Q: The target is a DUF4286 domain-containing protein from Flavobacteriales.

Target sequence: MIYYNVTINIDQTVEQTWLSWMQNKHIAEVLATGLFQQARMVKIKTDQADGSTSYAVQYTADSMDDLDQYYREHAPRLREEGLQLFGDKMLAFRTELEHISDHYPQK

Starting nanobody, numbered sequentially: EVQLVESGGGLVQAGESLRLSCAASGSSLPILAAGWYRQPPGKQREGVAAIDNRGETNYAESVKGRFAISKANAKNTVYLQMNSLRPEDTAVYYCKVAIGVIWYWGQGTQVTVSS

Predicted structure:
Amino acid sequence: MIYYNVTINIDQTVEQTWLSWMQNKHIAEVLATGLFQQARMVKIKTDQADGSTSYAVQYTADSMDDLDQYYREHAPRLREEGLQLFGDKMLAFRTELEHISDHYPQK
Amino acid sequence: EVQLVESGGGLVQAGESLRLSCAASGSSLPILAAGWYRQPPGKQREGVAAIDNRGETNYAESVKGRFAISKANAKNTVYLQMNSLRPEDTAVYYCKVAIGVIWYWGQGTQVTVSS
Repeated sequence: MIYYNVTINIDQTVEQTWLSWMQNKHIAEVLATGLFQQARMVKIKTDQADGSTSYAVQYTADSMDDLDQYYREHAPRLREEGLQLFGDKMLAFRTELEHISDHYPQK
Repeated sequence: EVQLVESGGGLVQAGESLRLSCAASGSSLPILAAGWYRQPPGKQREGVAAIDNRGETNYAESVKGRFAISKANAKNTVYLQMNSLRPEDTAVYYCKVAIGVIWYWGQGTQVTVSS
């Protein structure tokens, strides 16, 4: 199981518009590719000196093969959507995480 | 403490080239993403170029084909190669970089392009 984690820094002047677009359109379009089981969106609570805010969206894929297929067939188009709308007010980086183990309290 | 050192600015004539550098120190963690921004005289700061940790780049329309952003992970440094400079490229240029979950701004470097 692979987590495709996208960390996004968004300028405060477009933050609310971007949040609405992410939650109401873009995440659904990524999931509609059929290559991810789910997505989790979180706010990164670390303060940024310039008033911007960072978020992460973690997409769960079954395998690197599915994620590689996403990169080949969908990622350029879906990435371009964000660039056209938010341009220089959005920066991102992407990490590929492999699930190792989950741990729970005993007793 | 993370520190960014911007360099490579100056005065040049139209048609010439400059290379800006933004070097990070004070962290063993790599730059994960970077952008270059510029503030022309009397105008708002605007984005010029960005690069992510996968090497994907994007550019403002006004600089496509003339500017190139790159990142040297071994030196923890981001570059902006500026070719075919025009007077309208005159601005203070700033880098913005991600290290961990924190985004840092450089102090800015002046680029002046005379006609």

A: All structures and outcomes here come from computational prediction, not measurement.

Q: Would the Leu32Tyr, Gly35Asp mutant be a stronger or weaker candidate for binding?

A: Much weaker, the prediction says. In CDR1, Leu32 rests against target Phe93 and Gly35 grazes target Leu91. The mutant has no reliable pose, so extra bulk or charge beside these hydrophobic residues is only a possible cause.

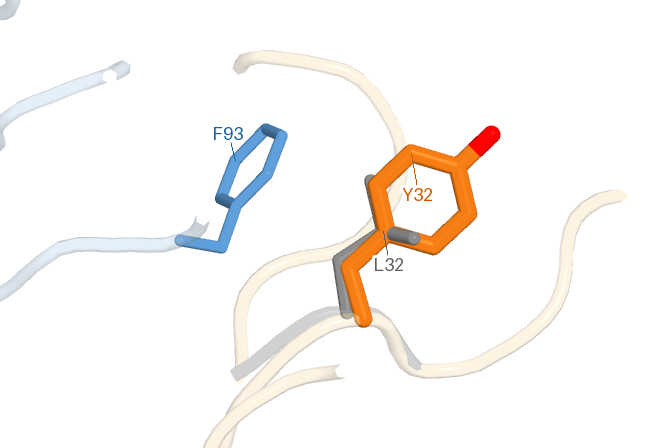
Leu32Tyr beside target Phe93, with the old side chain gray, the new one orange and target residues blue. The close-ups each come from a single predicted structure, whose polar contacts are dashed; the text counts only contacts that most of the models share.

Q: Indicate whether Leu32Trp with Ala50Glu raises, lowers or preserves binding.

A: It sharply lowers predicted binding, again leaving the placement uncertain. Tryptophan may crowd target Phe93, or the CDR2 glutamate may be unwelcome near target Leu91, which Ala50 only brushes.

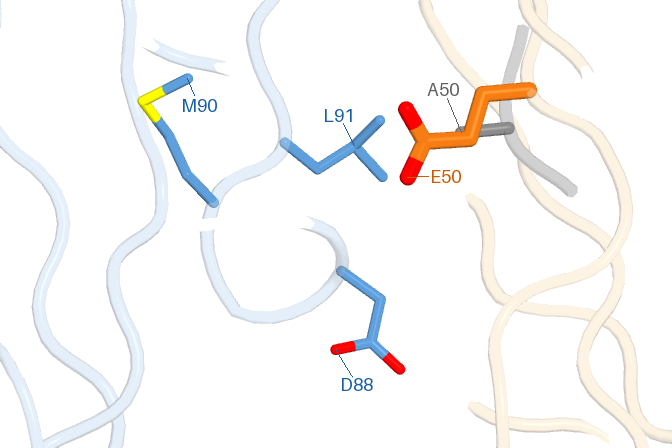
Ala50Glu with target Asp88, Met90 and Leu91.

Q: Does Asn53Asp bring stronger binding than the parent sequence?

A: No, predicted binding weakens greatly. Both side chains at this CDR2 position touch target Arg94 and hydrogen-bond to its backbone, and aspartate also meets target Phe93. The contacts don't explain the loss, though partly burying a charge could be costly.

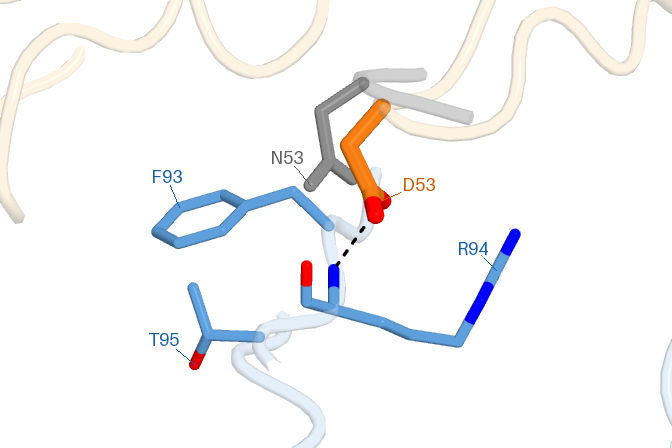
Asn53Asp with target Phe93, Arg94 and Thr95.

Q: What happens with Leu32Arg and Gly100Arg?

A: Predicted binding gets weaker. Arg32 still lies against target Phe93, and Arg100 in CDR3 skims it as glycine does. The new charges find no partners, while binder Val101 loses target Thr46.

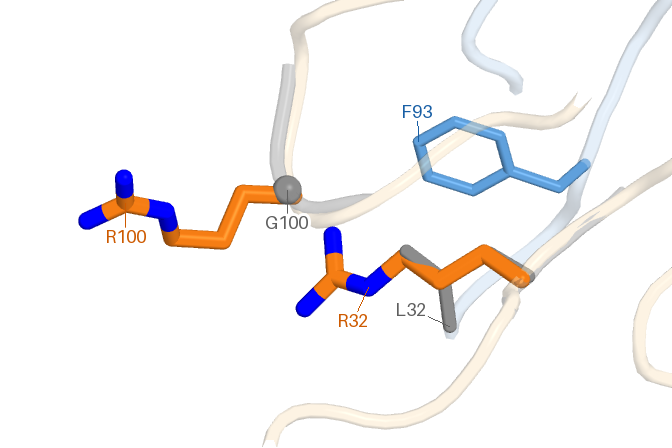
Leu32Arg and Gly100Arg around target Phe93.

Q: What verdict would you give Trp103Tyr?

A: Favourable; predicted binding goes up, and this becomes the parent sequence. The CDR3 tyrosine keeps tryptophan's packing against target Asn9, Leu91 and Phe93 and its backbone hydrogen bond to Gln48. It trades a hydrogen bond to target Ser54 for one to the Leu91 backbone. That leucine now meets binder Ala33 instead of Tyr37, so the smaller ring may let the surfaces settle differently.

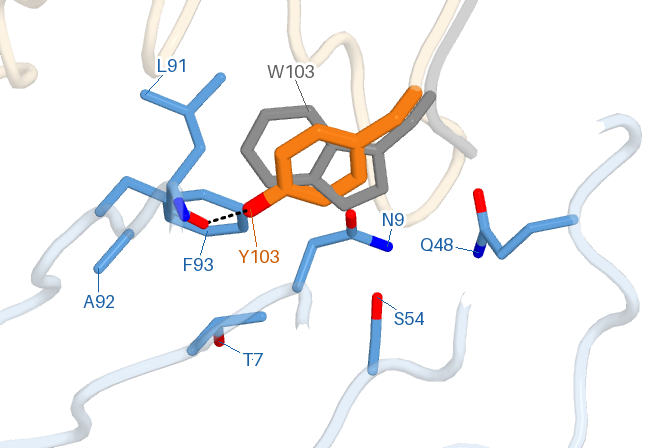
Trp103Tyr with target Asn9, Gln48, Ser54, Leu91 and Phe93.

Q: Would Ala33Val with Val101Ile make a stronger or weaker candidate?

A: Stronger, by prediction, and both substitutions join the parent sequence. Val33 adds target Ala92 to alanine's contacts with Leu91 and Phe93, plausibly filling space along that strand. Ile101 keeps target Thr46 and the backbone bond to Gln48 but loses Ile44. Binder Tyr103 gives up Phe93 and its bond to Leu91. Neither substitution can take sole credit.

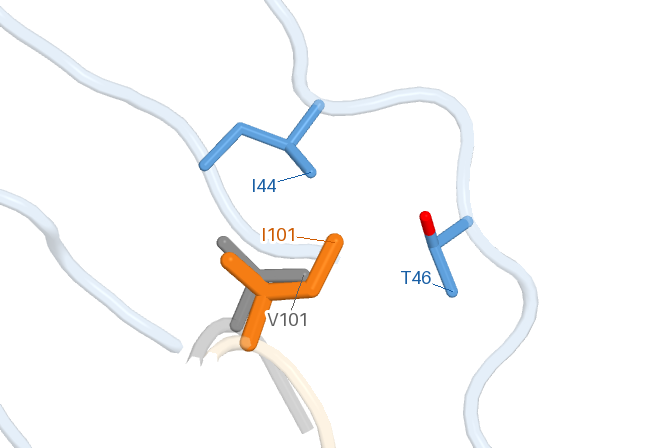
Val101Ile with target Ile44 and Thr46.

Q: Do Arg54His and Ile102Pro raise, lower or preserve binding?

A: They lower predicted binding steeply. In CDR2, His54 still touches target Tyr71 and Arg94, but loses arginine's hydrogen bond to Tyr71 and swaps the Glu96 salt bridge for a hydrogen bond. Ile102 makes little contact, yet proline may distort CDR3: binder residues 101 and 103 both lose their backbone bonds to target Gln48.

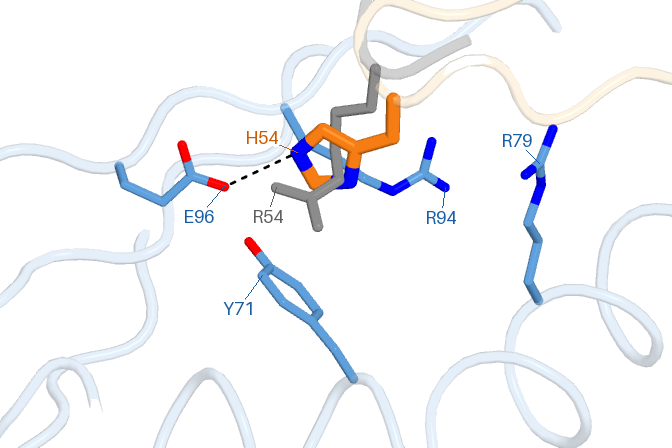
Arg54His with target Tyr71, Arg94 and Glu96.

Q: Does Arg54Leu with Ile102His bind more strongly than the parent sequence?

A: No, modelled binding weakens. Leu54 retains only target Arg94, dropping Tyr71 and Glu96. His102 is as marginal to the interface as isoleucine, so the lost reach at 54 is the likelier cause.

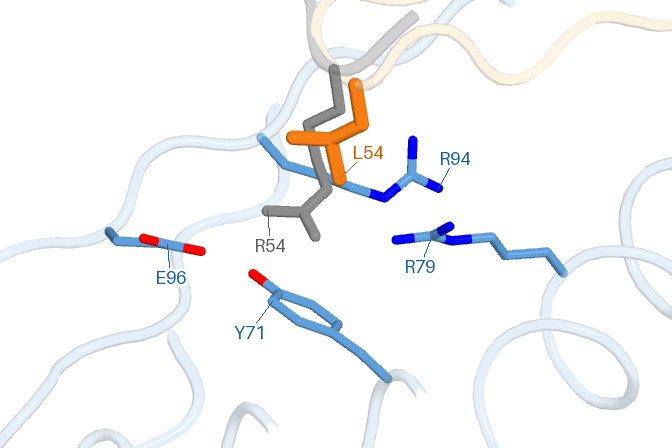
Arg54Leu with target Tyr71, Arg94 and Glu96.

Q: What happens if we go with Arg54Phe and Glu56Asp?

A: Predicted binding improves, and the parent sequence takes both. Phe54 gives up arginine's polar bonds but lays its ring against target Tyr71, Arg94 and Glu96. Glu56 has no lasting contact by this stage, whereas the shorter Asp56 forms salt bridges with target Arg79 and Arg94. Broad packing and well-placed charge may both contribute.

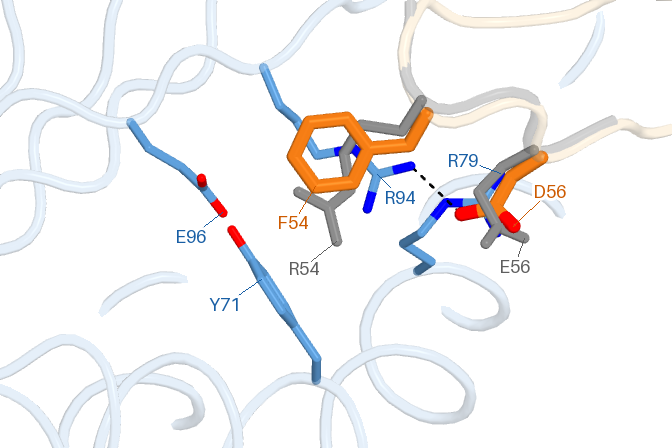
Arg54Phe and Glu56Asp with target Tyr71, Arg79, Arg94 and Glu96.

Q: What is the verdict on Ile102Ser with Tyr103Asn?

A: Very unfavourable; predicted binding drops. Ser102 stays peripheral. Asn103 keeps target Asn9 and the backbone bond to Gln48, but loses the ring's packing on Gln48 and Leu91, probably leaving a gap. Binder Asp56 also loses its bridge to target Arg94.

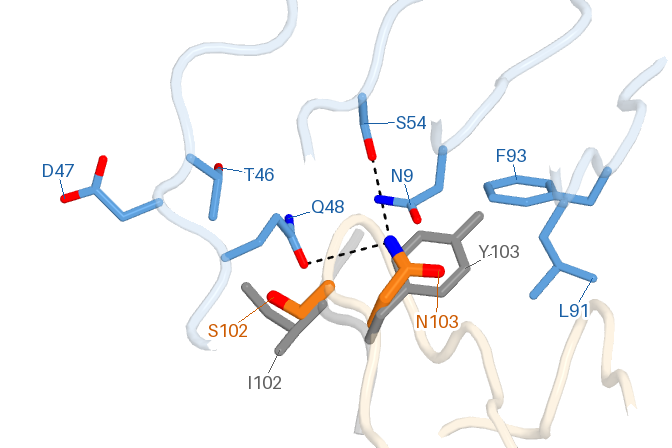
Tyr103Asn and Ile102Ser with target Asn9, Thr46, Gln48 and Leu91.

Q: Would Asp52Arg with Asp56Arg be a stronger or weaker candidate?

A: Far weaker in the prediction, with no dependable pose. Both CDR2 aspartates pair with target Arg94, and Asp56 also with Arg79. Reversing their charges presumably turns attraction into repulsion.

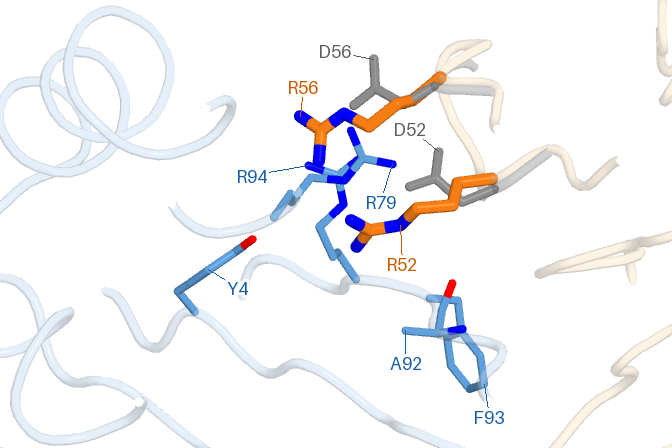
Asp52Arg and Asp56Arg laid onto the parent's pose, with target Arg79 and Arg94.

Q: Indicate how Phe54His with Tyr103Trp affects binding.

A: It lowers predicted binding greatly. His54 hydrogen-bonds to target Arg94 and Glu96 but no longer packs against Glu96. Trp103 regains target Phe93 and Ser54. These added contacts don't explain the decline, although tryptophan already trails tyrosine in their direct comparison.

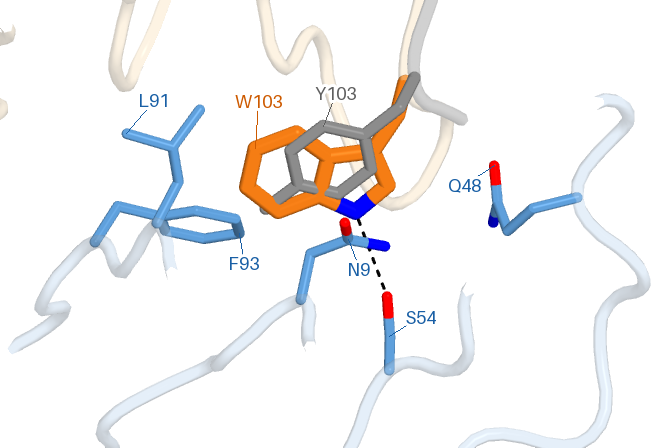
Tyr103Trp with target Asn9, Gln48, Ser54, Leu91 and Phe93.

Q: Does Ile102Val with Tyr103Arg bring stronger binding?

A: No, expected binding is much weaker, and the pose is uncertain. Valine is a mild change at a peripheral site, so suspicion falls on replacing the ring against target Asn9, Gln48 and Leu91 with a flexible, charged chain.

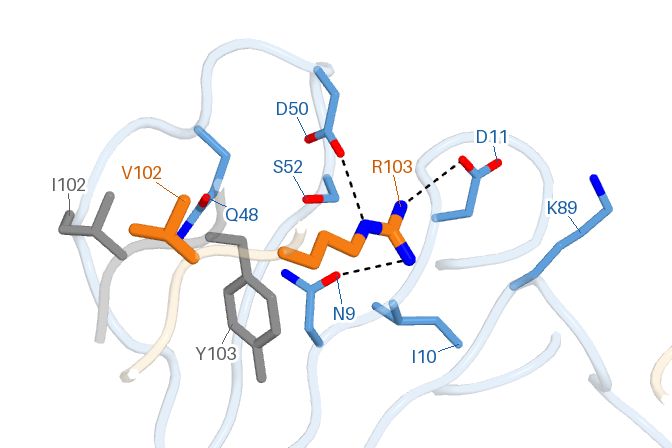
Tyr103Arg and Ile102Val with target Asn9, Asp11, Gln48 and Asp50.

Q: What happens with Val33Pro and Asp56Pro?

A: Predicted binding gets much weaker. Pro33 keeps valine's contacts with target Leu91, Ala92 and Phe93, but Pro56 loses both salt bridges to the target arginines. That is the visible cost, though either proline could also strain its loop.

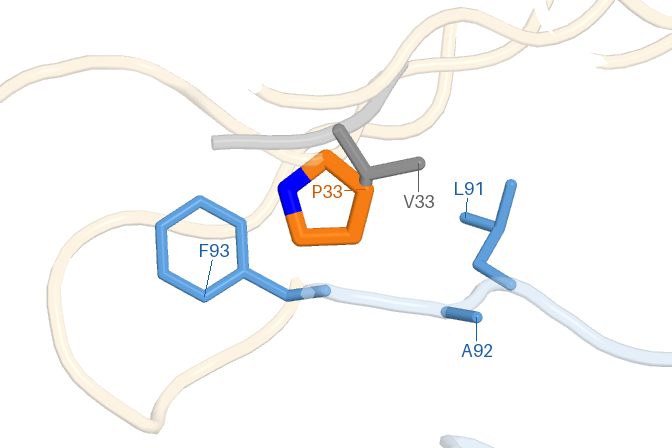
Val33Pro with target Leu91, Ala92 and Phe93.

Q: How would you judge Val33Ala with Phe54Met?

A: Unfavourable; modelled binding goes down. Ala33 loses target Ala92, and Met54 loses target Glu96 while keeping Tyr71 and Arg94. Binder Asp56 also loses its Arg94 bridge. Tyr103 recovers target Phe93 and its bond to Leu91, apparently too little to compensate.

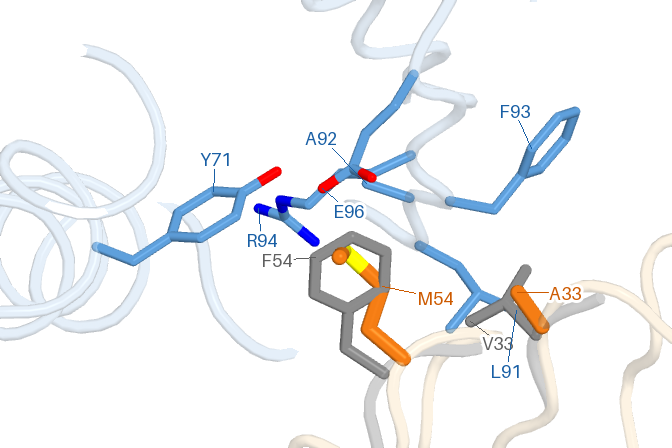
Phe54Met and Val33Ala with target Tyr71, Ala92, Phe93, Arg94 and Glu96.

Q: Would Phe54Glu with Ile102Gln be a stronger or weaker candidate?

A: Much weaker, the model suggests. Glu54 gains a salt bridge to target Arg79, but loses Tyr71 and sits close to the like-charged Glu96, while binder Asp56 loses its Arg94 bridge. Those costs seem to outweigh Gln102's new hydrogen bonds to target Gln48 and the Asp47 backbone.

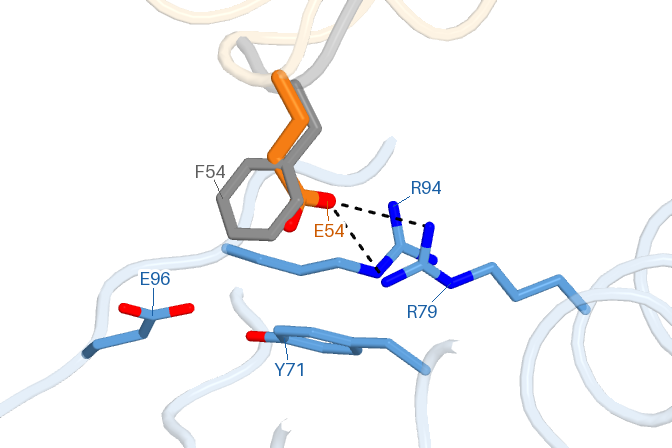
Phe54Glu with target Tyr71, Arg79, Arg94 and Glu96.

Q: Do Asp52Glu and Ile102Val raise, lower or preserve binding?

A: They lower predicted binding. Val102 remains marginal. The longer Glu52 adds target Arg79 to aspartate's bridge with Arg94, but binder Asp56 loses Arg94, suggesting that the two acids compete for partners.

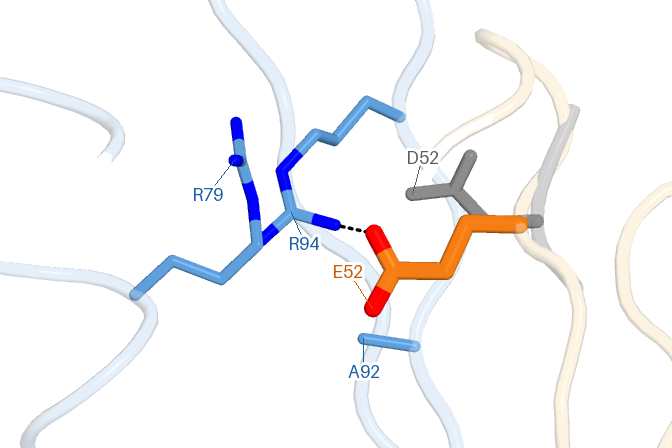
Asp52Glu with target Arg79, Ala92 and Arg94.

Q: Which design is best overall?

A: The one carrying Ala33Val, Arg54Phe, Glu56Asp, Val101Ile and Trp103Tyr. It is predicted to bind far better than the starting nanobody, with a confidently modelled interface.

Final sequence: EVQLVESGGGLVQAGESLRLSCAASGSSLPILVAGWYRQPPGKQREGVAAIDNFGDTNYAESVKGRFAISKANAKNTVYLQMNSLRPEDTAVYYCKVAIGIIYYWGQGTQVTVSS

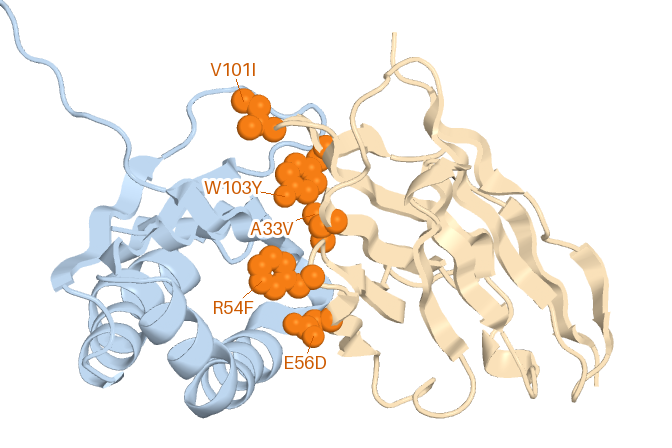
The final complex, with the target pale blue, the binder pale orange and the side chains that differ from the start as orange spheres.

Q: What does this target want from a binder?

A: The predictions favour compact hydrophobic side chains, Leu32 and Val33, against the target strand from Leu91 to Phe93. In CDR2 they favour short acids at 52 and 56 facing the target arginines, neutral Asn53 at the Arg94 backbone, and Phe54 across target Tyr71, Arg94 and Glu96. In CDR3 they favour tyrosine at 103, with Ile101 and Tyr103 holding target Gln48 through backbone bonds. Binder Lys96 and Trp105 also engage target Asp50, though neither is varied.

Mutants fare worse with aromatics or arginine at 32, acids at 53 or 54, positive charges facing the target arginines, prolines in these loops, or no ring at 103. Most of these substitutions come in pairs, so individual blame is tentative, and extra contacts alone do not ensure better predicted binding.